# Designing a minibinder for the thioesterase THEM4

The target is the acyl-coenzyme A thioesterase THEM4 from Gordonia, possibly one domain of it.

Target sequence: MGVKHELELPANLEPMTRHPKVPGPGEPMRVHHSMCFGCGLDAPVGLRLNVTAGEDFCVTATMPVVDWMQGGPGVIHGGILSAAFDEVMGNASILIGVPVVTVNLEIDYAKPIPLGSTLRFTAEVLGKSGRKVYVRSQAYLDGFEAPVAAAYGIFVEINLRKHFEGYKEGAVKAPQG

Starting 63-residue binder: VSQRPGESLAEFQRRFMELFRDFLRDEFGRLITDEQIDEFLREYPNADEDDLLFRASMRFFHQ

This is the structural model for those sequences.
Amino acid sequence: MGVKHELELPANLEPMTRHPKVPGPGEPMRVHHSMCFGCGLDAPVGLRLNVTAGEDFCVTATMPVVDWMQGGPGVIHGGILSAAFDEVMGNASILIGVPVVTVNLEIDYAKPIPLGSTLRFTAEVLGKSGRKVYVRSQAYLDGFEAPVAAAYGIFVEINLRKHFEGYKEGAVKAPQG
Amino acid sequence: VSQRPGESLAEFQRRFMELFRDFLRDEFGRLITDEQIDEFLREYPNADEDDLLFRASMRFFHQ
């Protein structure tokens, strides 16, 4: 086991259901625009994550590790890997229909990840408590059964509908700064 | 947003989409560029309010 972080969850996780409009198991998540840094295929520089909806509250993803992602000689930069975890874990929260922002992201780096490899990710929503959404993720390389890295994240729900309701009620076009 | 007396469905949809465009720009313009907003709205030209809110949430607020 290369991952040392223990997951700590609140005692009072709420029941969860999949949102009825999210991609079904086996379908690509592809909900972000084409220029998204994390998954956009048209972005001039980006991670090119390929995220697929899984069963329950899981997603899977793949990411080729290319030369510009280098940190130490011949291996991925730890910061690039953290951006990948953030994107994949945020995609998992889409399954419960909850738009979120990242509040905390903890990562255990178990093995160096060579340039030229392909990372495979799993991410799972563990639960929701109030506005906090708890997500776990693991990254794998071919030839290793154990994860090469893992992450635990706390995300906080934002309420876009409430924002829009307020905007409609006060809607007067104002100059933008 | 409600359709006005005498307003066609097409006119209403254009006015609604402009309102939603202004909403994203005014409230989240530091996070979302005009180009990203325009591309998103072109992808969902006939979305109603509930659907557009769901799609925008997933597109832009996935941290």

The site spans target helices around Ile94 and Phe164, a strand carrying Val100, and loops that include His33 and Pro99. All structures and outcomes here come from comparing computed models, not from measurement. Each round alters the parent, the best binder so far, and every substitution is in the binder.

## Round 1

Leu53, in the binder's third helix, touches the target's Leu160, Arg161 and Phe164, while Arg55 grazes its Lys21. Would leucine 53 to phenylalanine, with arginine 55 to histidine, make the complex more or less stable?

More stable, the model predicts, and both are kept. Phe53 meets the same three residues, perhaps covering them more fully, and His55 has no steady contact. The binder's His62 also gains contacts with the target's Gly90 and Ile94. Neither substitution can be credited alone.

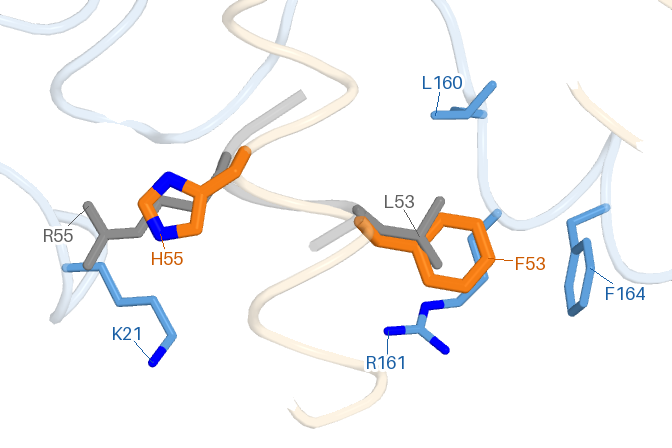
Leucine 53 to phenylalanine and arginine 55 to histidine near target Lys21, Leu160, Arg161 and Phe164, with old side chains gray, new ones orange and target residues blue. The close-ups each come from a single predicted structure, whose polar contacts are dashed; the description keeps to bonds found in a majority of the models.

## Round 2

Met58 rests on the target's Ile94 and Gly97 to Pro99, and the terminal Gln63 hydrogen-bonds to its Asp86 and Val100 backbones. Would skipping methionine 58 to glutamate plus glutamine 63 to lysine mean missing a better binder?

No, predicted binding declines. The model cannot place this binder reliably, so contacts offer no explanation, though a charge on that nonpolar patch could be costly.

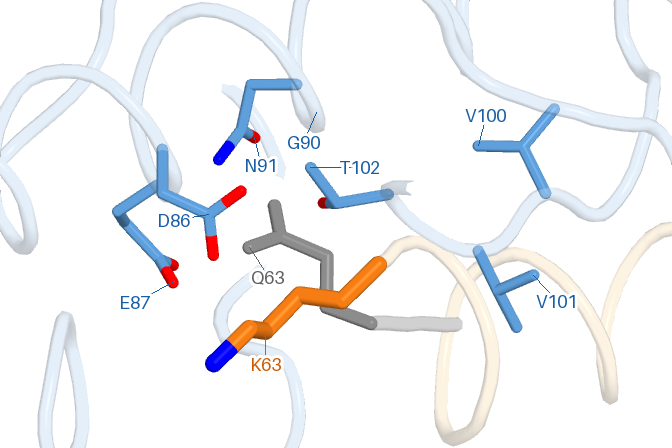
Glutamine 63 to lysine near target Asp86, Glu87 and Val100.

## Round 3

Gln36, in the second helix, has no steady target contact in this parent. Would glutamine 36 to aspartate tighten or loosen the grip?

Tighten it greatly, by prediction, and Asp36 is carried forward. It lies against the target's His33 and hydrogen-bonds to it. Glutamine made that bond in the starting design, but a short carboxylate may hold it more dependably.

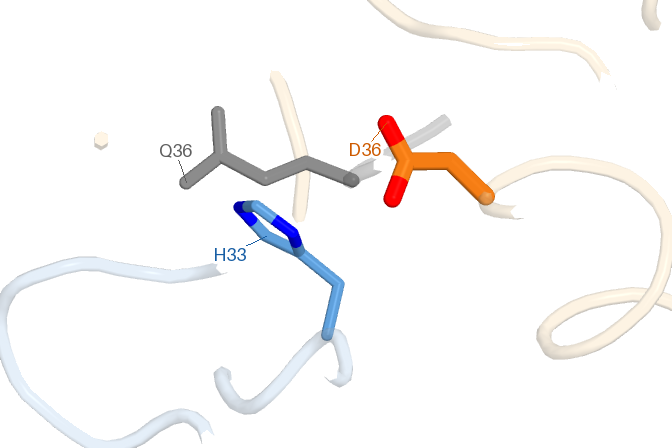
Glutamine 36 to aspartate beside target His33, with the old binder laid onto the new pose.

## Round 4

Phe28 touches the target's Leu160 and His163, while Glu43 has no steady partner. What would phenylalanine 28 to serine, with glutamate 43 to glycine, do to the complex's stability?

Predicted stability falls sharply. Neither new residue holds a contact, the binder shifts, and its Asp26 leaves the target's Tyr167. Lost aromatic packing and a helix weakened by glycine are both plausible causes.

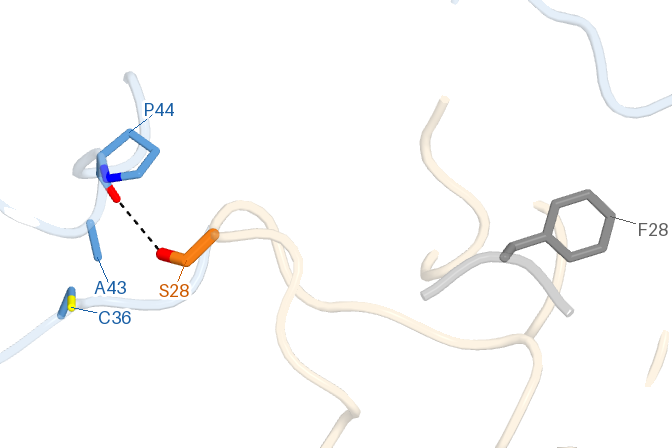
Phenylalanine 28 to serine with target Cys36, Ala43 and Pro44, the old binder laid onto the new pose.

## Round 5

Asp26, in the first helix, sits against the target's Tyr167 and hydrogen-bonds to it. Would omitting aspartate 26 to glutamate forfeit a better binder?

No, binding is predicted to be far weaker. Glu26 still touches Tyr167 but loses the hydrogen bond, and the binder's Asp36 loses its bond to target His33. The charge is unchanged, so length probably matters.

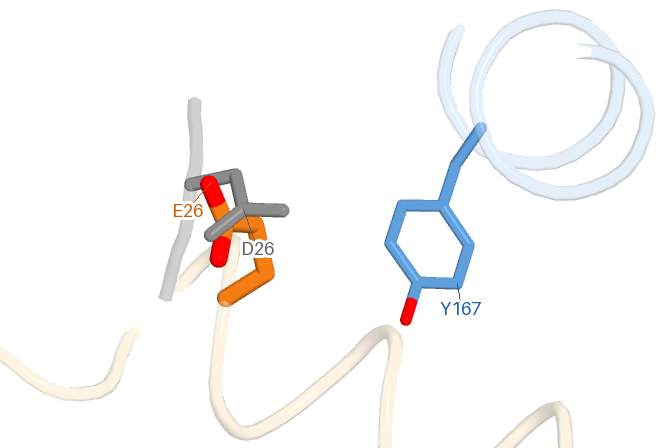
Aspartate 26 to glutamate beside target Tyr167, with the old binder laid onto the new pose.

## Round 6

Phe20, also in the first helix, leans on the target's Phe164. Does phenylalanine 20 to glutamine tighten or loosen the hold?

The modelled hold loosens greatly. Gln20 still reaches Phe164, so the contacts explain little, but a polar amide is probably a poor replacement for a nonpolar ring here.

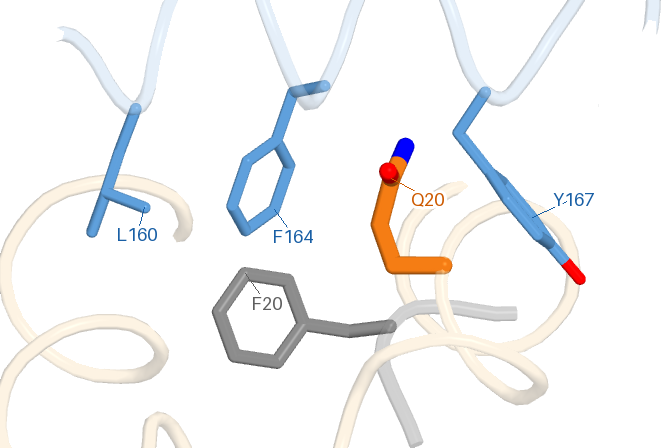
Phenylalanine 20 to glutamine near target Leu160, Phe164 and Tyr167.

## Round 7

One helical turn earlier, Phe16 also meets the target's Phe164. With phenylalanine 16 to methionine, is the complex more or less stable?

Much less stable, in the prediction. Met16 has no steady target contact, and the bond from binder Asp36 to target His33 disappears. Being nonpolar seems insufficient without phenylalanine's shape and bulk.

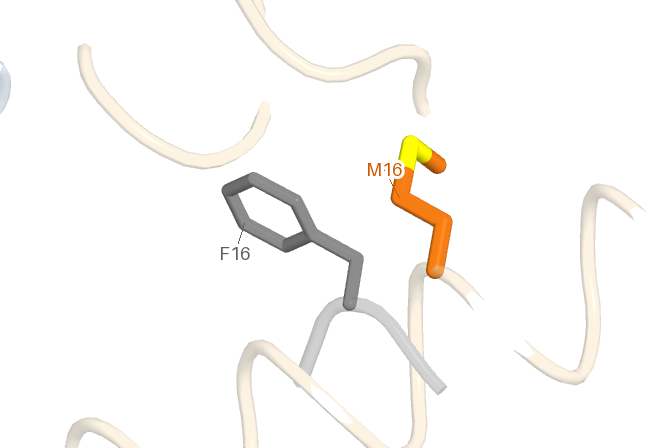
Phenylalanine 16 to methionine, with the old binder laid onto the new pose and no target residue near enough to draw.

## Round 8

Asp50 forms a salt bridge with the target's Arg161, and Phe61 nestles among its Pro99, Val101, Ile158 and Leu160. Would passing over aspartate 50 to glutamate plus phenylalanine 61 to leucine cost us a better binder?

No, expected binding drops steeply. Glu50 only brushes Arg161, and Leu61 keeps just Pro99 and Ile158. Either the lost bridge or the underfilled patch could be responsible.

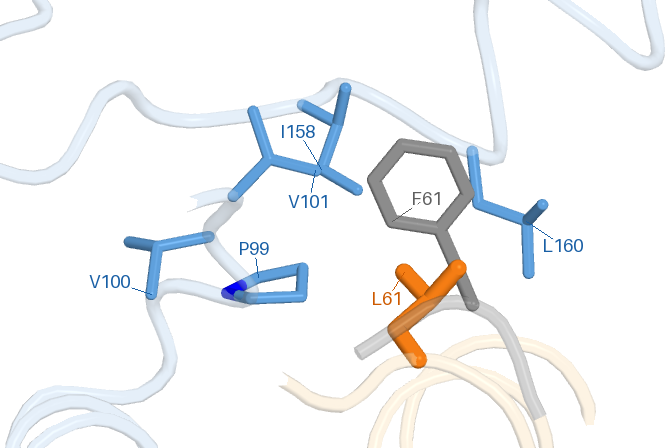
Phenylalanine 61 to leucine among target Pro99, Val101, Ile158 and Leu160.

## Round 9

Phe23 spans the target's Leu160, His163, Phe164 and Tyr167, while Arg59 lies along its His32 and His33. How would phenylalanine 23 to alanine, with arginine 59 to valine, change the grip?

The predicted grip is far looser. Ala23 loses Leu160 and His163, and Val59 loses His33. Both smaller side chains probably leave gaps, though their effects cannot be separated.

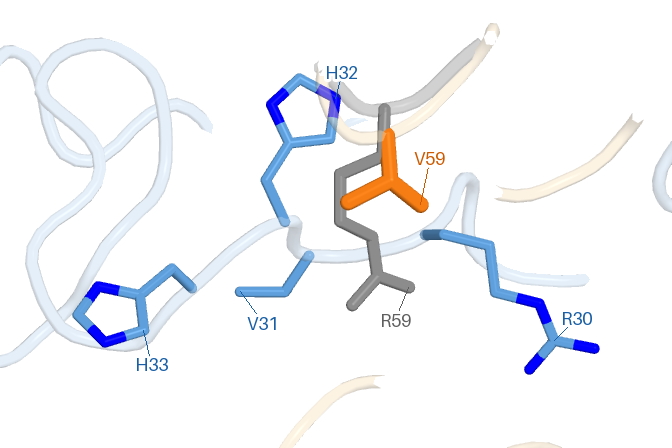
Arginine 59 to valine beside target Val31, His32 and His33.

## Round 10

Val1 touches the target's Lys168, and Glu35, in the second helix, has no steady partner. Would valine 1 to methionine, with glutamate 35 to arginine, raise or lower stability?

Raise it, according to the model, and both join the parent. Met1 only skims Lys168 and Arg35 holds no contact, so their own contacts do not explain the gain. Elsewhere, the binder's Gln63 gains hydrogen bonds to target Asp86.

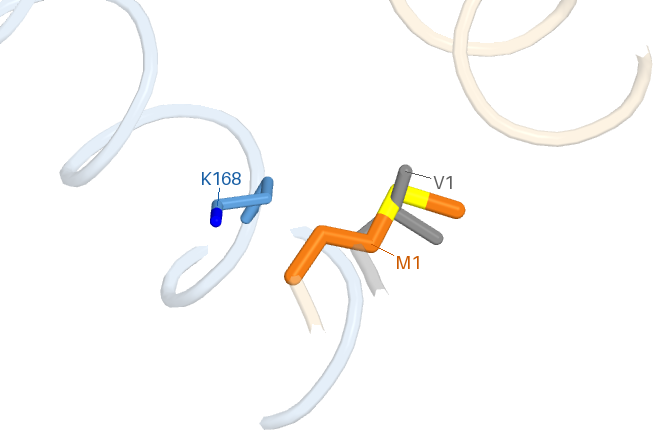
Valine 1 to methionine near target Lys168.

## Round 11

Phe53 covers the target's Leu160, Arg161 and Phe164. His62, in the binder's tail, hydrogen-bonds to the target's Ser93 and its Gly90 and Val100 backbones. Would leaving out phenylalanine 53 to leucine plus histidine 62 to arginine sacrifice a better binder?

No, computed binding is much worse. Leu53 keeps the same neighbors, but Arg62 loses those bonds and merely grazes Val100. Arginine may be too long for this niche, although the reversal at position 53 could contribute.

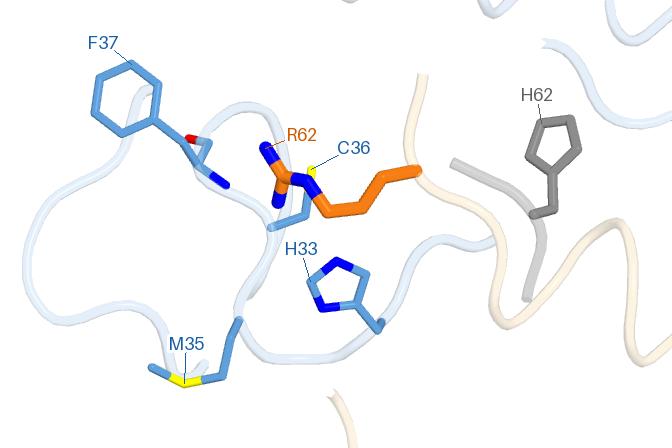
Histidine 62 to arginine with target His33, Met35, Cys36 and Phe37, the old binder laid onto the new pose.

## Round 12

Glu27 touches the target's Tyr167, and Met58 stretches across its Val31, Ile94 and Gly97 to Pro99. Would glutamate 27 to phenylalanine, with methionine 58 to valine, firm up or relax the grip?

Relax it considerably, the model suggests. Phe27 meets Leu160 and His163 instead, and Val58 keeps only Val31 and Ile94. Valine probably lacks the reach, while Phe27 may crowd the binder's Phe28, which loses target His163.

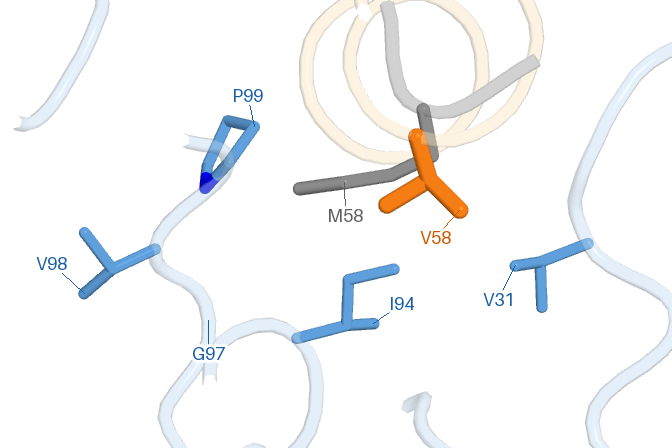
Methionine 58 to valine near target Val31, Ile94, Gly97 and Pro99.

## Round 13

Glu49 forms a salt bridge with the target's Arg161, close to its like-charged Glu165, and Phe60 rests on its His33. Is the complex more or less stable with glutamate 49 to aspartate and phenylalanine 60 to methionine?

Less stable, by prediction. Neither replacement keeps a steady contact. Aspartate may be too short for the bridge, and methionine offers the histidine no flat ring.

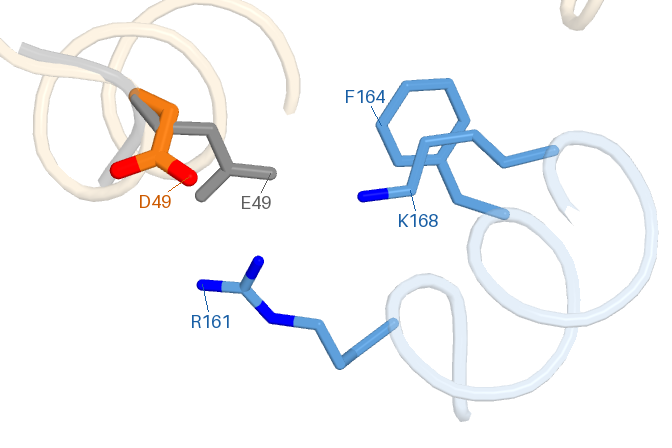
Glutamate 49 to aspartate near target Arg161, Phe164 and Lys168.

## Round 14

Phe20 touches the target's Phe164, and Phe28 its Leu160 and His163. Would discarding phenylalanine 20 to isoleucine plus phenylalanine 28 to tyrosine mean overlooking a better binder?

No, modelled binding weakens. Ile20 still meets Phe164, while Tyr28 keeps Leu160 and hydrogen-bonds to His163. The contacts give no clear cause, though round 6 also suggests that position 20 prefers its ring.

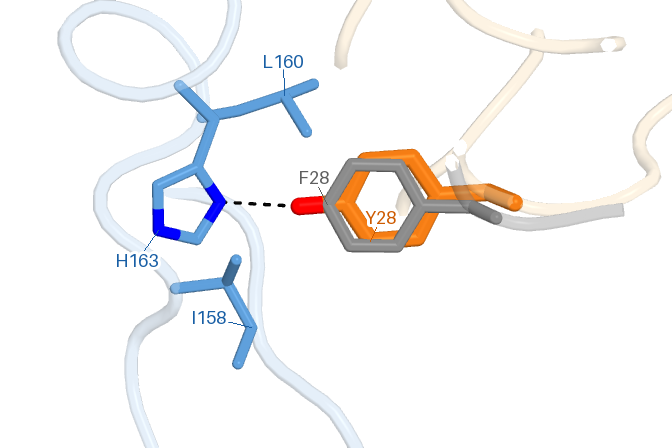
Phenylalanine 28 to tyrosine near target Ile158, Leu160 and His163.

## Round 15

Phe16 contacts the target's Phe164, and Glu49 pairs with its Arg161. Would phenylalanine 16 to histidine, with glutamate 49 to aspartate, tighten or loosen the grip?

Loosen it greatly, the prediction says, and no trustworthy arrangement emerges to show why. Asp49 came with a milder loss in round 13, which casts suspicion on the smaller, polar His16 without proving it responsible.

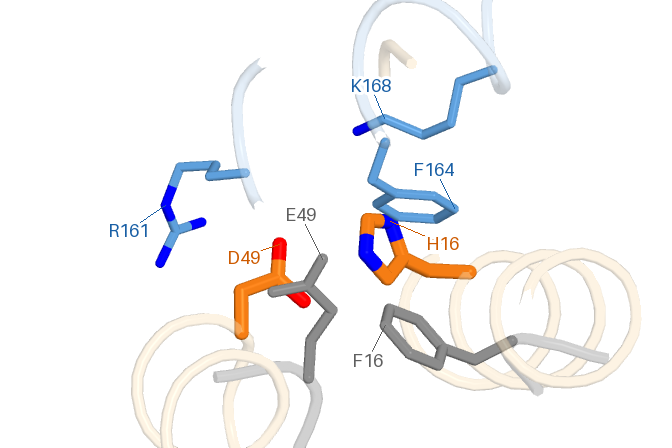
Glutamate 49 to aspartate and phenylalanine 16 to histidine, with target Arg161, Phe164 and Lys168.

## Round 16

Asp36 touches and hydrogen-bonds to the target's His33. Would aspartate 36 to alanine leave the complex more or less stable?

Far less stable, as modelled. Ala36 still touches His33 but has no side-chain group for a hydrogen bond. Together with round 3, this points to the carboxylate as the useful feature.

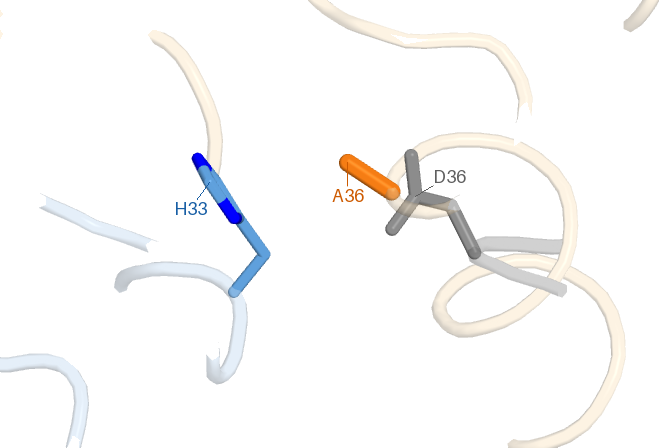
Aspartate 36 to alanine beside target His33.

## What the target wants

The best design comes from round 10 and is predicted to bind far better than the start, with a confidently modelled interface. It carries Met1, Arg35, Asp36, Phe53 and His55.

Final sequence: MSQRPGESLAEFQRRFMELFRDFLRDEFGRLITDRDIDEFLREYPNADEDDLFFHASMRFFHQ

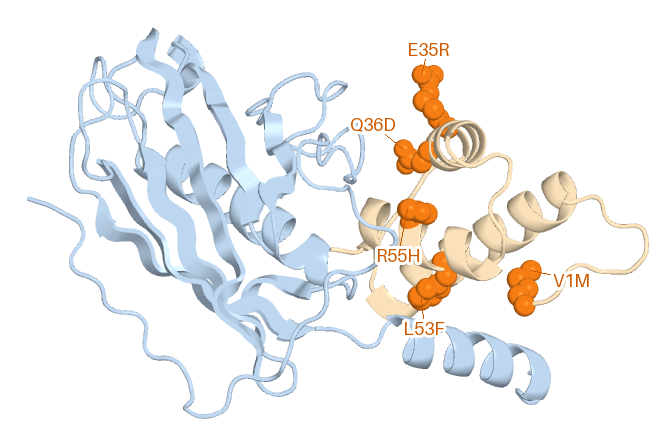
The final complex, with the target pale blue, the binder pale orange and side chains that differ from the start as orange spheres.

The predictions favor aromatic cover for the target's Leu160 to Tyr167 stretch, supplied by binder phenylalanines 16, 20, 23, 28 and 53. Around the target's Pro99, they favor a long nonpolar Met58, a bulky Phe61 and a hydrogen-bonding His62.

They also favor acids of particular lengths: binder Asp36 for target His33, Asp26 for Tyr167, and Glu49 and Asp50 for Arg161. The binder's Arg59 and Phe60 add cover for target His33. Evidence is clearest at binder positions 16, 20, 26 and 36, which were each changed alone.

The models argue against shrinking the nonpolar anchors, making them polar, or treating aspartate and glutamate as interchangeable.